# Exploring a minibinder against a Fusobacterium HEPN domain-containing protein

The target is a HEPN domain-containing protein from Fusobacterium.

Target sequence: MTRKERIEIKLKMAKENLKKANAEYYKKVNENRPVAEGHAYAMVRYYQGVVDTCKFVLELLEKGD

Starting binder sequence: SASEIRRLIREIRRILGIPPSDGPEGILYGPDGYVVLVMNIIEDEDGEVLVVPKPYVDERAISRVPPEKARRLRRLIRRLERAVERYLRSL

The two are predicted to dock like this:
Amino acid sequence: MTRKERIEIKLKMAKENLKKANAEYYKKVNENRPVAEGHAYAMVRYYQGVVDTCKFVLELLEKGD
Amino acid sequence: SASEIRRLIREIRRILGIPPSDGPEGILYGPDGYVVLVMNIIEDEDGEVLVVPKPYVDERAISRVPPEKARRLRRLIRRLERAVERYLRSL
């Protein structure tokens, strides 16, 4: 499996997890539990960071082709 | 380099009082349980670095850390952000 293919798999998984993390965050935003809300938002930021970075690296790899 | 990134994360964990193997991967908590930093290194099964996500910093959580530690954390986090940027540009 190539480096590009491995990153594409990570990107796909991260997009799916980002959707779940966003859903959890929106549930918590109205529950008046600021520590739990902060953790849920951290999970959103974690997966958003993975998605953005995987896209960036994939673009670099395609330019090298 | 990936080793510099790992070293900076260890230093940040040490200042926050977090043992190296405890807690959720890539999420660093302050003394009151609020999230301070989100950062991770994504590796393949051979240990080769695939992706290093850009760190996310919660400035409100850092303000709850003692001022001397907060200044040290901010300097380390800036170095971490620069190290991540250099790593990604080297790919």

All structures and binding effects described here are predicted by computation, and none has been measured.

## L88K

What happens when L88K puts a charged lysine in the binder's third helix? Predicted binding is essentially unchanged, so the starting sequence remains the working design. Leucine rests against target T53 and F56, whereas lysine only grazes F56. Binder L50, P53 and L91 also lose their packing against target R6, V50 and V57, respectively, and the contacts do not explain why these losses cost so little.

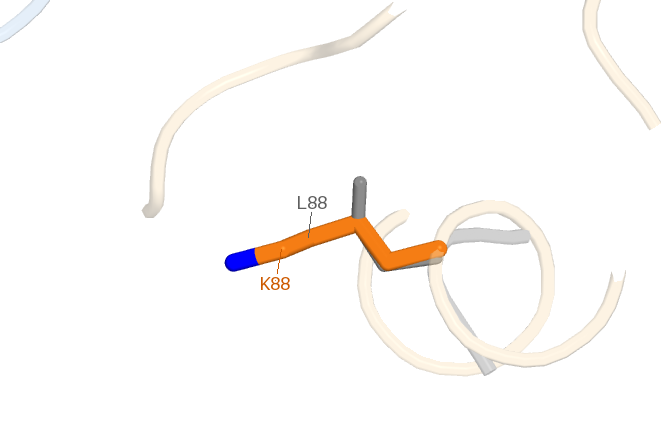
L88K, with the old binder overlaid on the new pose, the old side chain in gray and the new in orange; target residues, blue in close-ups, are too distant to appear here. Here and below, any dashes link polar atoms that lie close in one sampled model; the description keeps to bonds found in a majority of the models.

## I42S

Does shrinking a loop isoleucine to a polar serine, I42S, matter? The predicted effect is neutral, and the edit is set aside. Isoleucine lies against target K10 and V50. Serine has much less nonpolar surface to offer them, but the variant's placement is too uncertain to say what it touches.

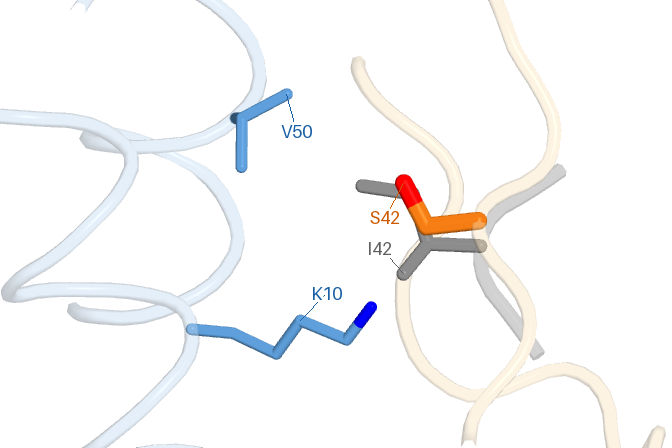
I42S beside target K10 and V50.

## D46Y

How does the binder respond when D46Y trades a loop's acidic side chain for an aromatic one? Predicted binding stays about level. The aspartate only brushes target R6, and the tyrosine finds no consistent partner, suggesting that this position contributes little with either residue. The working design keeps D46.

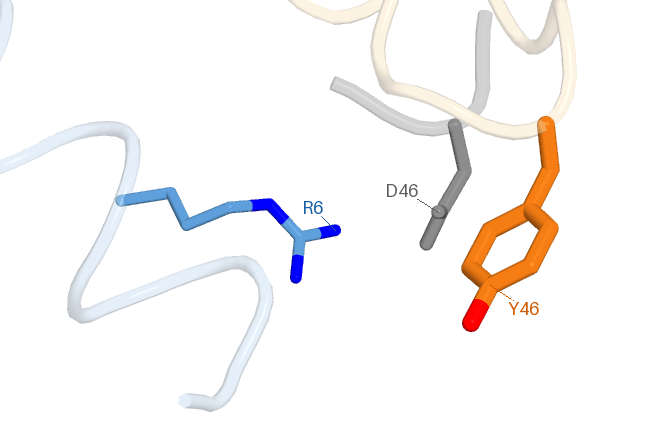
D46Y with target R6.

## Y56F

What does removing a hydroxyl from the third strand through Y56F do? It makes no appreciable difference to predicted binding and is not adopted. Both rings sit against target Y41 and R45, and binder V35 picks up a contact with target H39 in the variant. The shared ring probably does the useful work here.

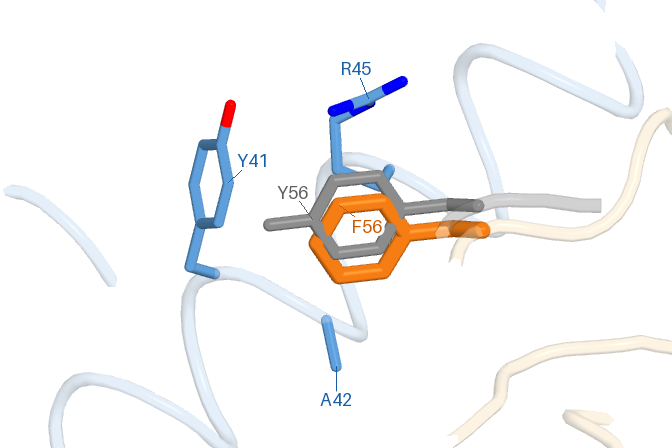
Y56F among target Y41, A42 and R45.

## K54S

What follows when K54S replaces a long, charged loop residue with a short, neutral one? The edit is predicted to impair binding, so lysine stays. It makes only glancing contact with target T53, and the serine variant cannot be placed reliably. Charge or loop shape might matter, but so light a contact does not account for the decline.

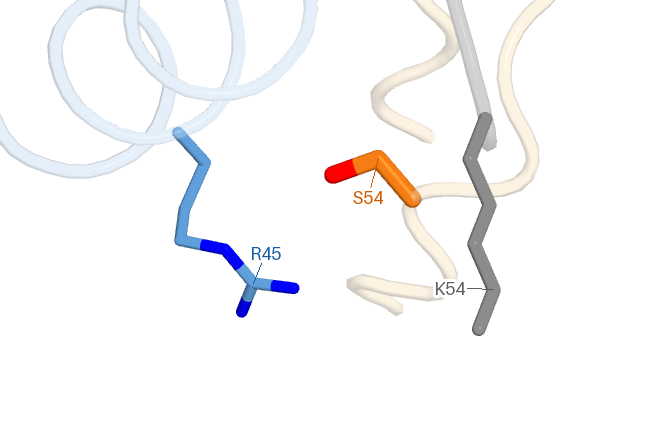
K54S near target R45.

## V52N

How does a polar amide fare in place of a loop valine, as in V52N? The predicted effect is negligible, and valine is retained.

Valine just reaches target T53, while asparagine settles against target G49 and forms a backbone hydrogen bond with T53. The binder shifts, bringing its N40 against target G49 and V50 and switching that residue's hydrogen bond from target Y46 to T53. Meanwhile, target R6 loses its salt bridge with binder D44 and its packing with binder L50. The gains and losses appear to cancel.

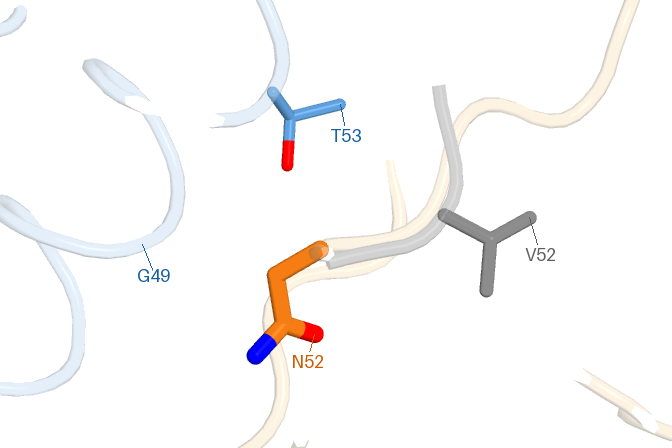
V52N with target G49 and T53, the old binder overlaid on the new pose.

## I42F

Does a larger, aromatic side chain at binder position 42, from I42F, change anything? Predicted binding is much the same, and the working design keeps isoleucine. Phenylalanine meets the same target residues, K10 and V50. Since serine also leaves the prediction level, this loop position seems tolerant of different sizes, although the serine structure is uncertain.

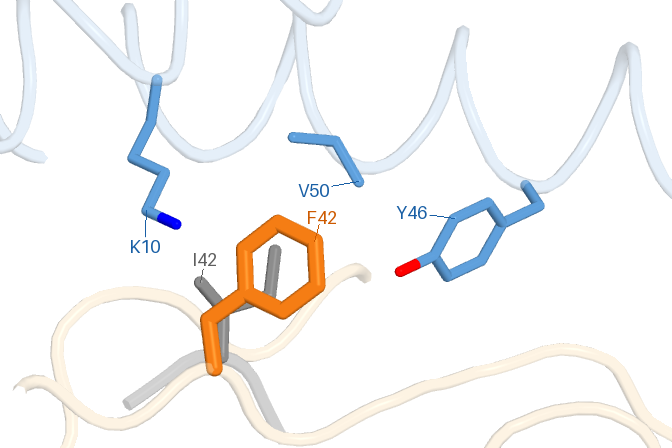
I42F alongside target K10, Y46 and V50.

## G33I

What comes of giving a loop glycine a branched side chain with G33I? The predicted effect is negative, and the edit is dropped. Glycine lies just within reach of target V35, while the variant has no dependable bound arrangement. Glycine allows backbone angles that isoleucine disfavors, so loop strain or crowding is a possible cause.

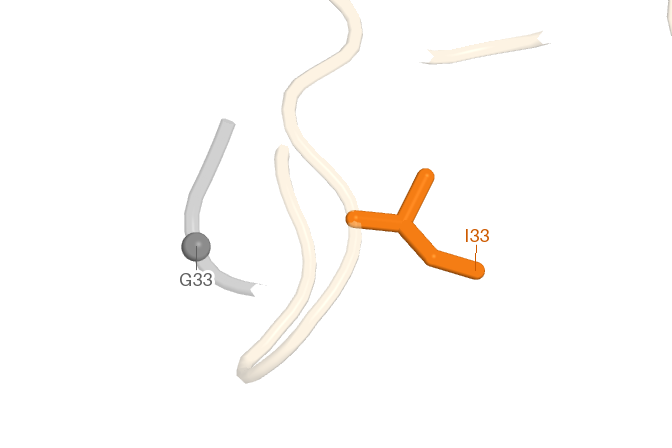
G33I, with the variant overlaid on the earlier design's pose and no target residue near enough to show.

## P24E

What is the effect of P24E, which exchanges a loop proline for glutamate? It is predicted to improve binding greatly, and this variant becomes the working design.

Neither residue holds a steady contact with the target. The differences arise elsewhere: binder L50 gains a backbone hydrogen bond to target R3, while binder D44 loses its salt bridge to target R6 and binder L88 leaves target T53. Removing proline's backbone restriction or adding negative charge may help the binder settle, but the contacts alone do not explain so large a gain.

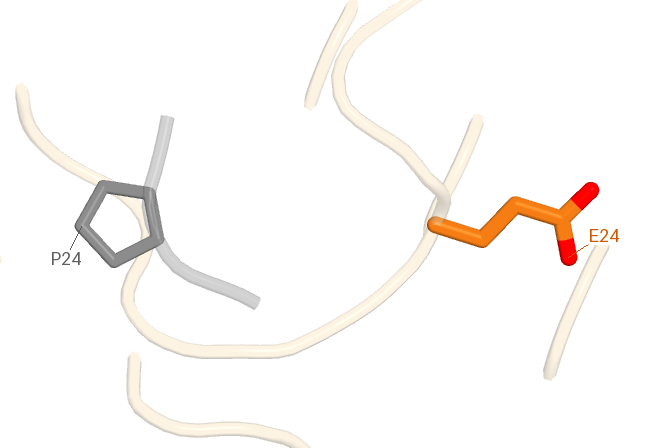
P24E, with the old binder overlaid on the new pose and no target residue within drawing range.

## P53S

With P24E in place, what does replacing another loop proline through P53S do? Predicted binding is severely impaired, so P53 stays. Its ring lies against target G49 and V50, where glycine's lack of a side chain lets a compact residue approach the helix closely. The serine variant's position is unresolved, but it may lose both this fit and the stiffness proline gives the loop.

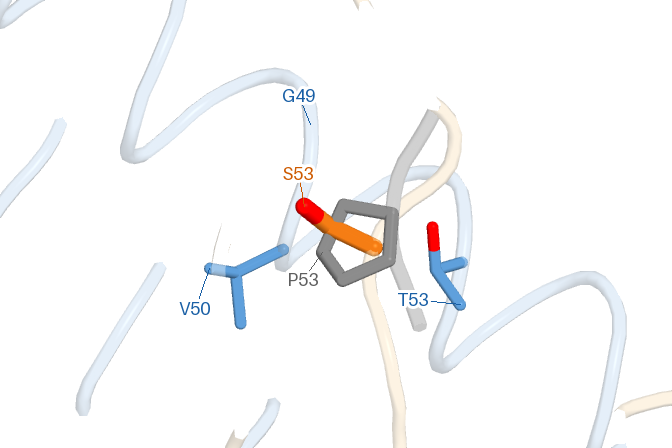
P53S with target G49, V50 and T53.

## N40A

What if N40A trims a loop asparagine down to a methyl side chain? The predicted effect is strongly negative, and the edit is discarded. Asparagine both leans on target Y46 and hydrogen bonds to it. Alanine has less reach and no amide, which plausibly weakens that pairing, though no trustworthy pose is available to show it.

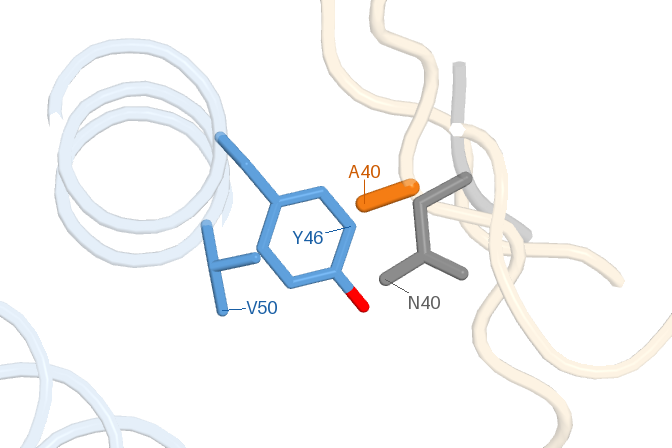
N40A next to target Y46 and V50.

## V35Y

How does the binder fare when V35Y places a bulky tyrosine in a loop? The edit is predicted to impair binding substantially, and valine remains. Valine touches target A42; tyrosine keeps that contact and adds target G38, but binder V49 loses its backbone hydrogen bond to target R3. Fitting a large ring against these small helix residues may disturb the interface farther away, so extra local contact need not help.

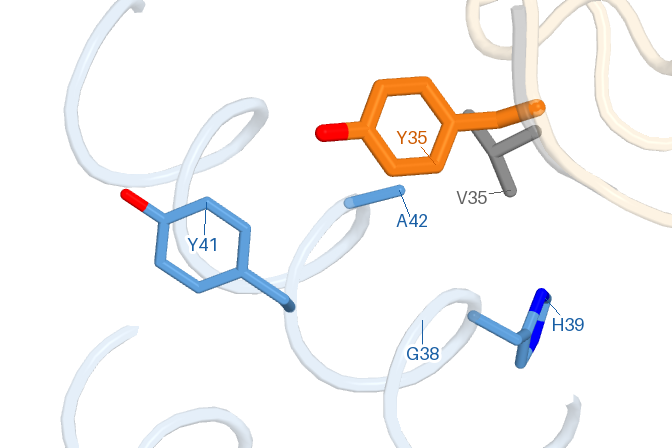
V35Y among target G38, H39, Y41 and A42.

## L88K on the P24E design

What does L88K do when the binder already carries P24E? The predicted effect is strongly positive, making P24E/L88K the working design.

Here leucine and lysine both rest on target F56, as lysine's long hydrocarbon stem allows. Binder Y56 gains contact with target A42 as binder I27 and V38 lose it, and binder P53 moves off target G49. Lysine may suit this site by covering the aromatic ring while leaving its charge in water, though these contacts do not clearly explain the size of the gain. In the starting design the same lysine hardly reaches F56 and the predicted effect is neutral, so its benefit appears to depend on P24E.

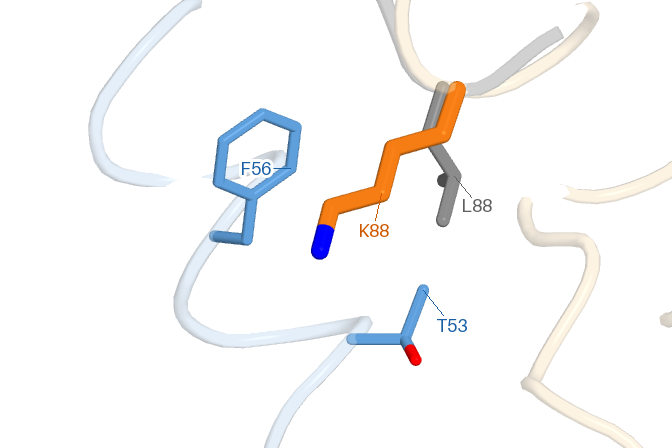
L88K beside target T53 and F56.

## P53K

What happens if P53K brings a long, positive side chain to binder position 53? It is predicted to impair binding sharply and is not carried forward.

In the working design, proline sits against target Y46 and V50. Lysine instead forms a salt bridge with target D52, and the binder shifts. Binder I27 gains target Y46 and binder V38 gains target A42 and R45, but binder V35, N40 and D44 part from target H39, Y46 and R6, respectively. Together with the serine result, this suggests that the loop needs proline's compact, rigid shape, for which a salt bridge does not compensate.

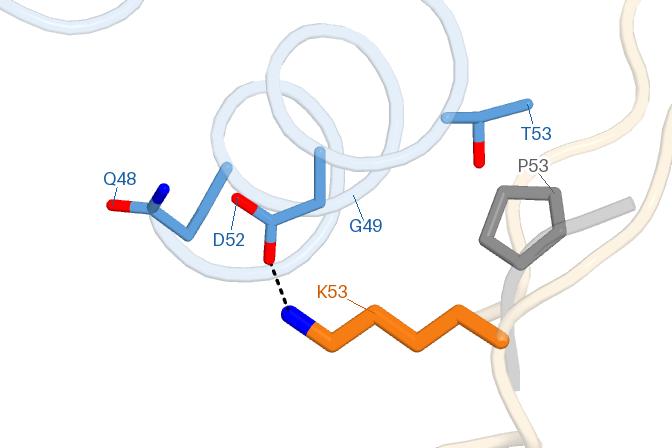
P53K with target Q48, G49, D52 and T53, the old binder overlaid on the new pose.

## L50I

Does it matter that L50I moves a branch within a loop's hydrophobic side chain? The predicted effect is large and negative, so leucine is kept.

Leucine nestles against target R6, I7 and K10 and makes a backbone hydrogen bond to target R3. Isoleucine keeps no steady target contact. As the binder repositions, its V49 also loses a hydrogen bond to R3, and its I27 and V35 leave target M43 and H39. New contacts with target A42, R45 and G49 apparently do not make up for this. Branching next to the backbone may be incompatible with the loop shape that leucine supports.

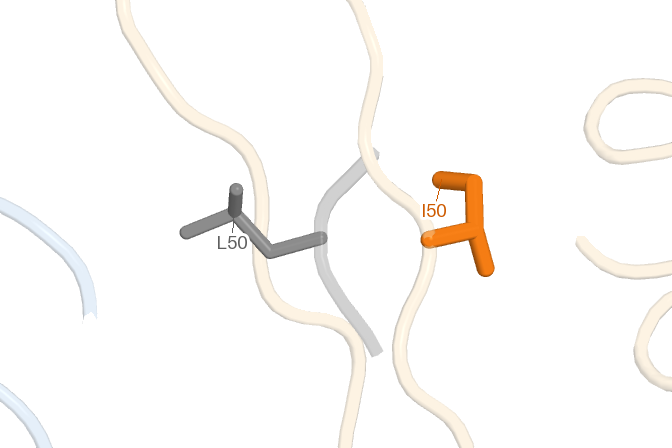
L50I, with the old binder overlaid on the new pose and no target residue close enough to include.

## N40A on the P24E/L88K design

How does N40A behave alongside P24E/L88K? Once again it is predicted to impair binding greatly, and asparagine stays.

Asparagine rests on target Y46, whereas alanine meets target G49 and V50 in a shifted pose. Binder V38 gains target A42 and R45, and binder I42 gains target T53, but binder I27, V35 and D44 lose target M43, H39 and R6, respectively. N40 has no hydrogen bond to Y46 in this working design, so that bond cannot explain both alanine results. Asparagine's fit against the ring, or its influence on loop shape, is a likelier common cause.

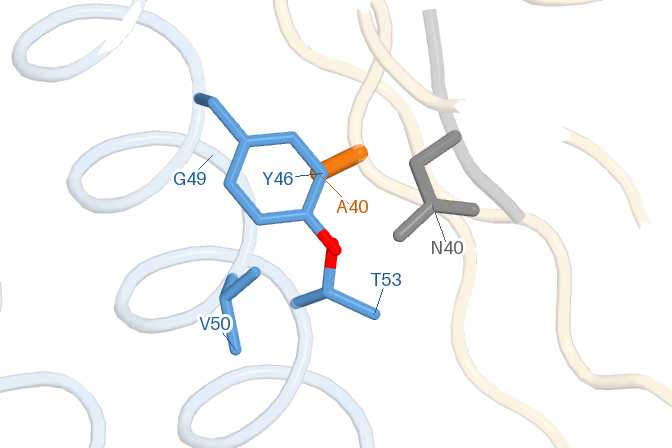
N40A with target Y46, G49, V50 and T53, the old binder overlaid on the new pose.

## P24E/L88K and what the target wants

The best design overall carries P24E/L88K and is predicted to bind far better than the starting one, with a confidently modelled interface.

Final binder sequence: SASEIRRLIREIRRILGIPPSDGEEGILYGPDGYVVLVMNIIEDEDGEVLVVPKPYVDERAISRVPPEKARRLRRLIRRLERAVERYKRSL

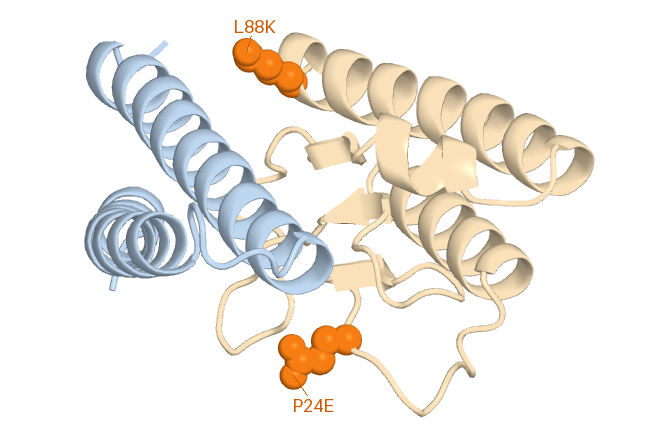
The whole final complex, with the target pale blue, the binder pale orange and the P24E/L88K side chains as orange spheres.

The predictions favor a binder whose loops and strands fit closely along the target's helices. Binder V49 and L50 make backbone hydrogen bonds to target R3, and position 50 favors leucine against target R6, I7 and K10. Nearby, hydrophobic binder V51 covers target I7, T53 and C54, and acidic binder E45 pairs with target R6, though neither position is tested by an edit. Around target Y46 and V50, the preference is for a rigid proline at binder position 53, with asparagine at 40 also against Y46.

Farther along that helix, the predictions favor a compact valine at binder position 35 against target H39 and A42, and accept either tyrosine or phenylalanine at 56 against target Y41 and R45. The unedited binder residues I27, Y29, Y34 and V38 meet target M43, H39, V35 and Y46, respectively. Glutamate is favored at binder position 24 despite having no steady target contact, and with it comes a preference for lysine at 88, against target F56.

Binder positions 42, 46 and 52 tolerate the replacements tried without predicted benefit. The predictions argue against isoleucine at 33 or 50, tyrosine at 35, alanine at 40, serine or lysine at 53, and serine at 54. Above all, they favor preserving the fit of the contacting loops over adding an isolated contact or salt bridge.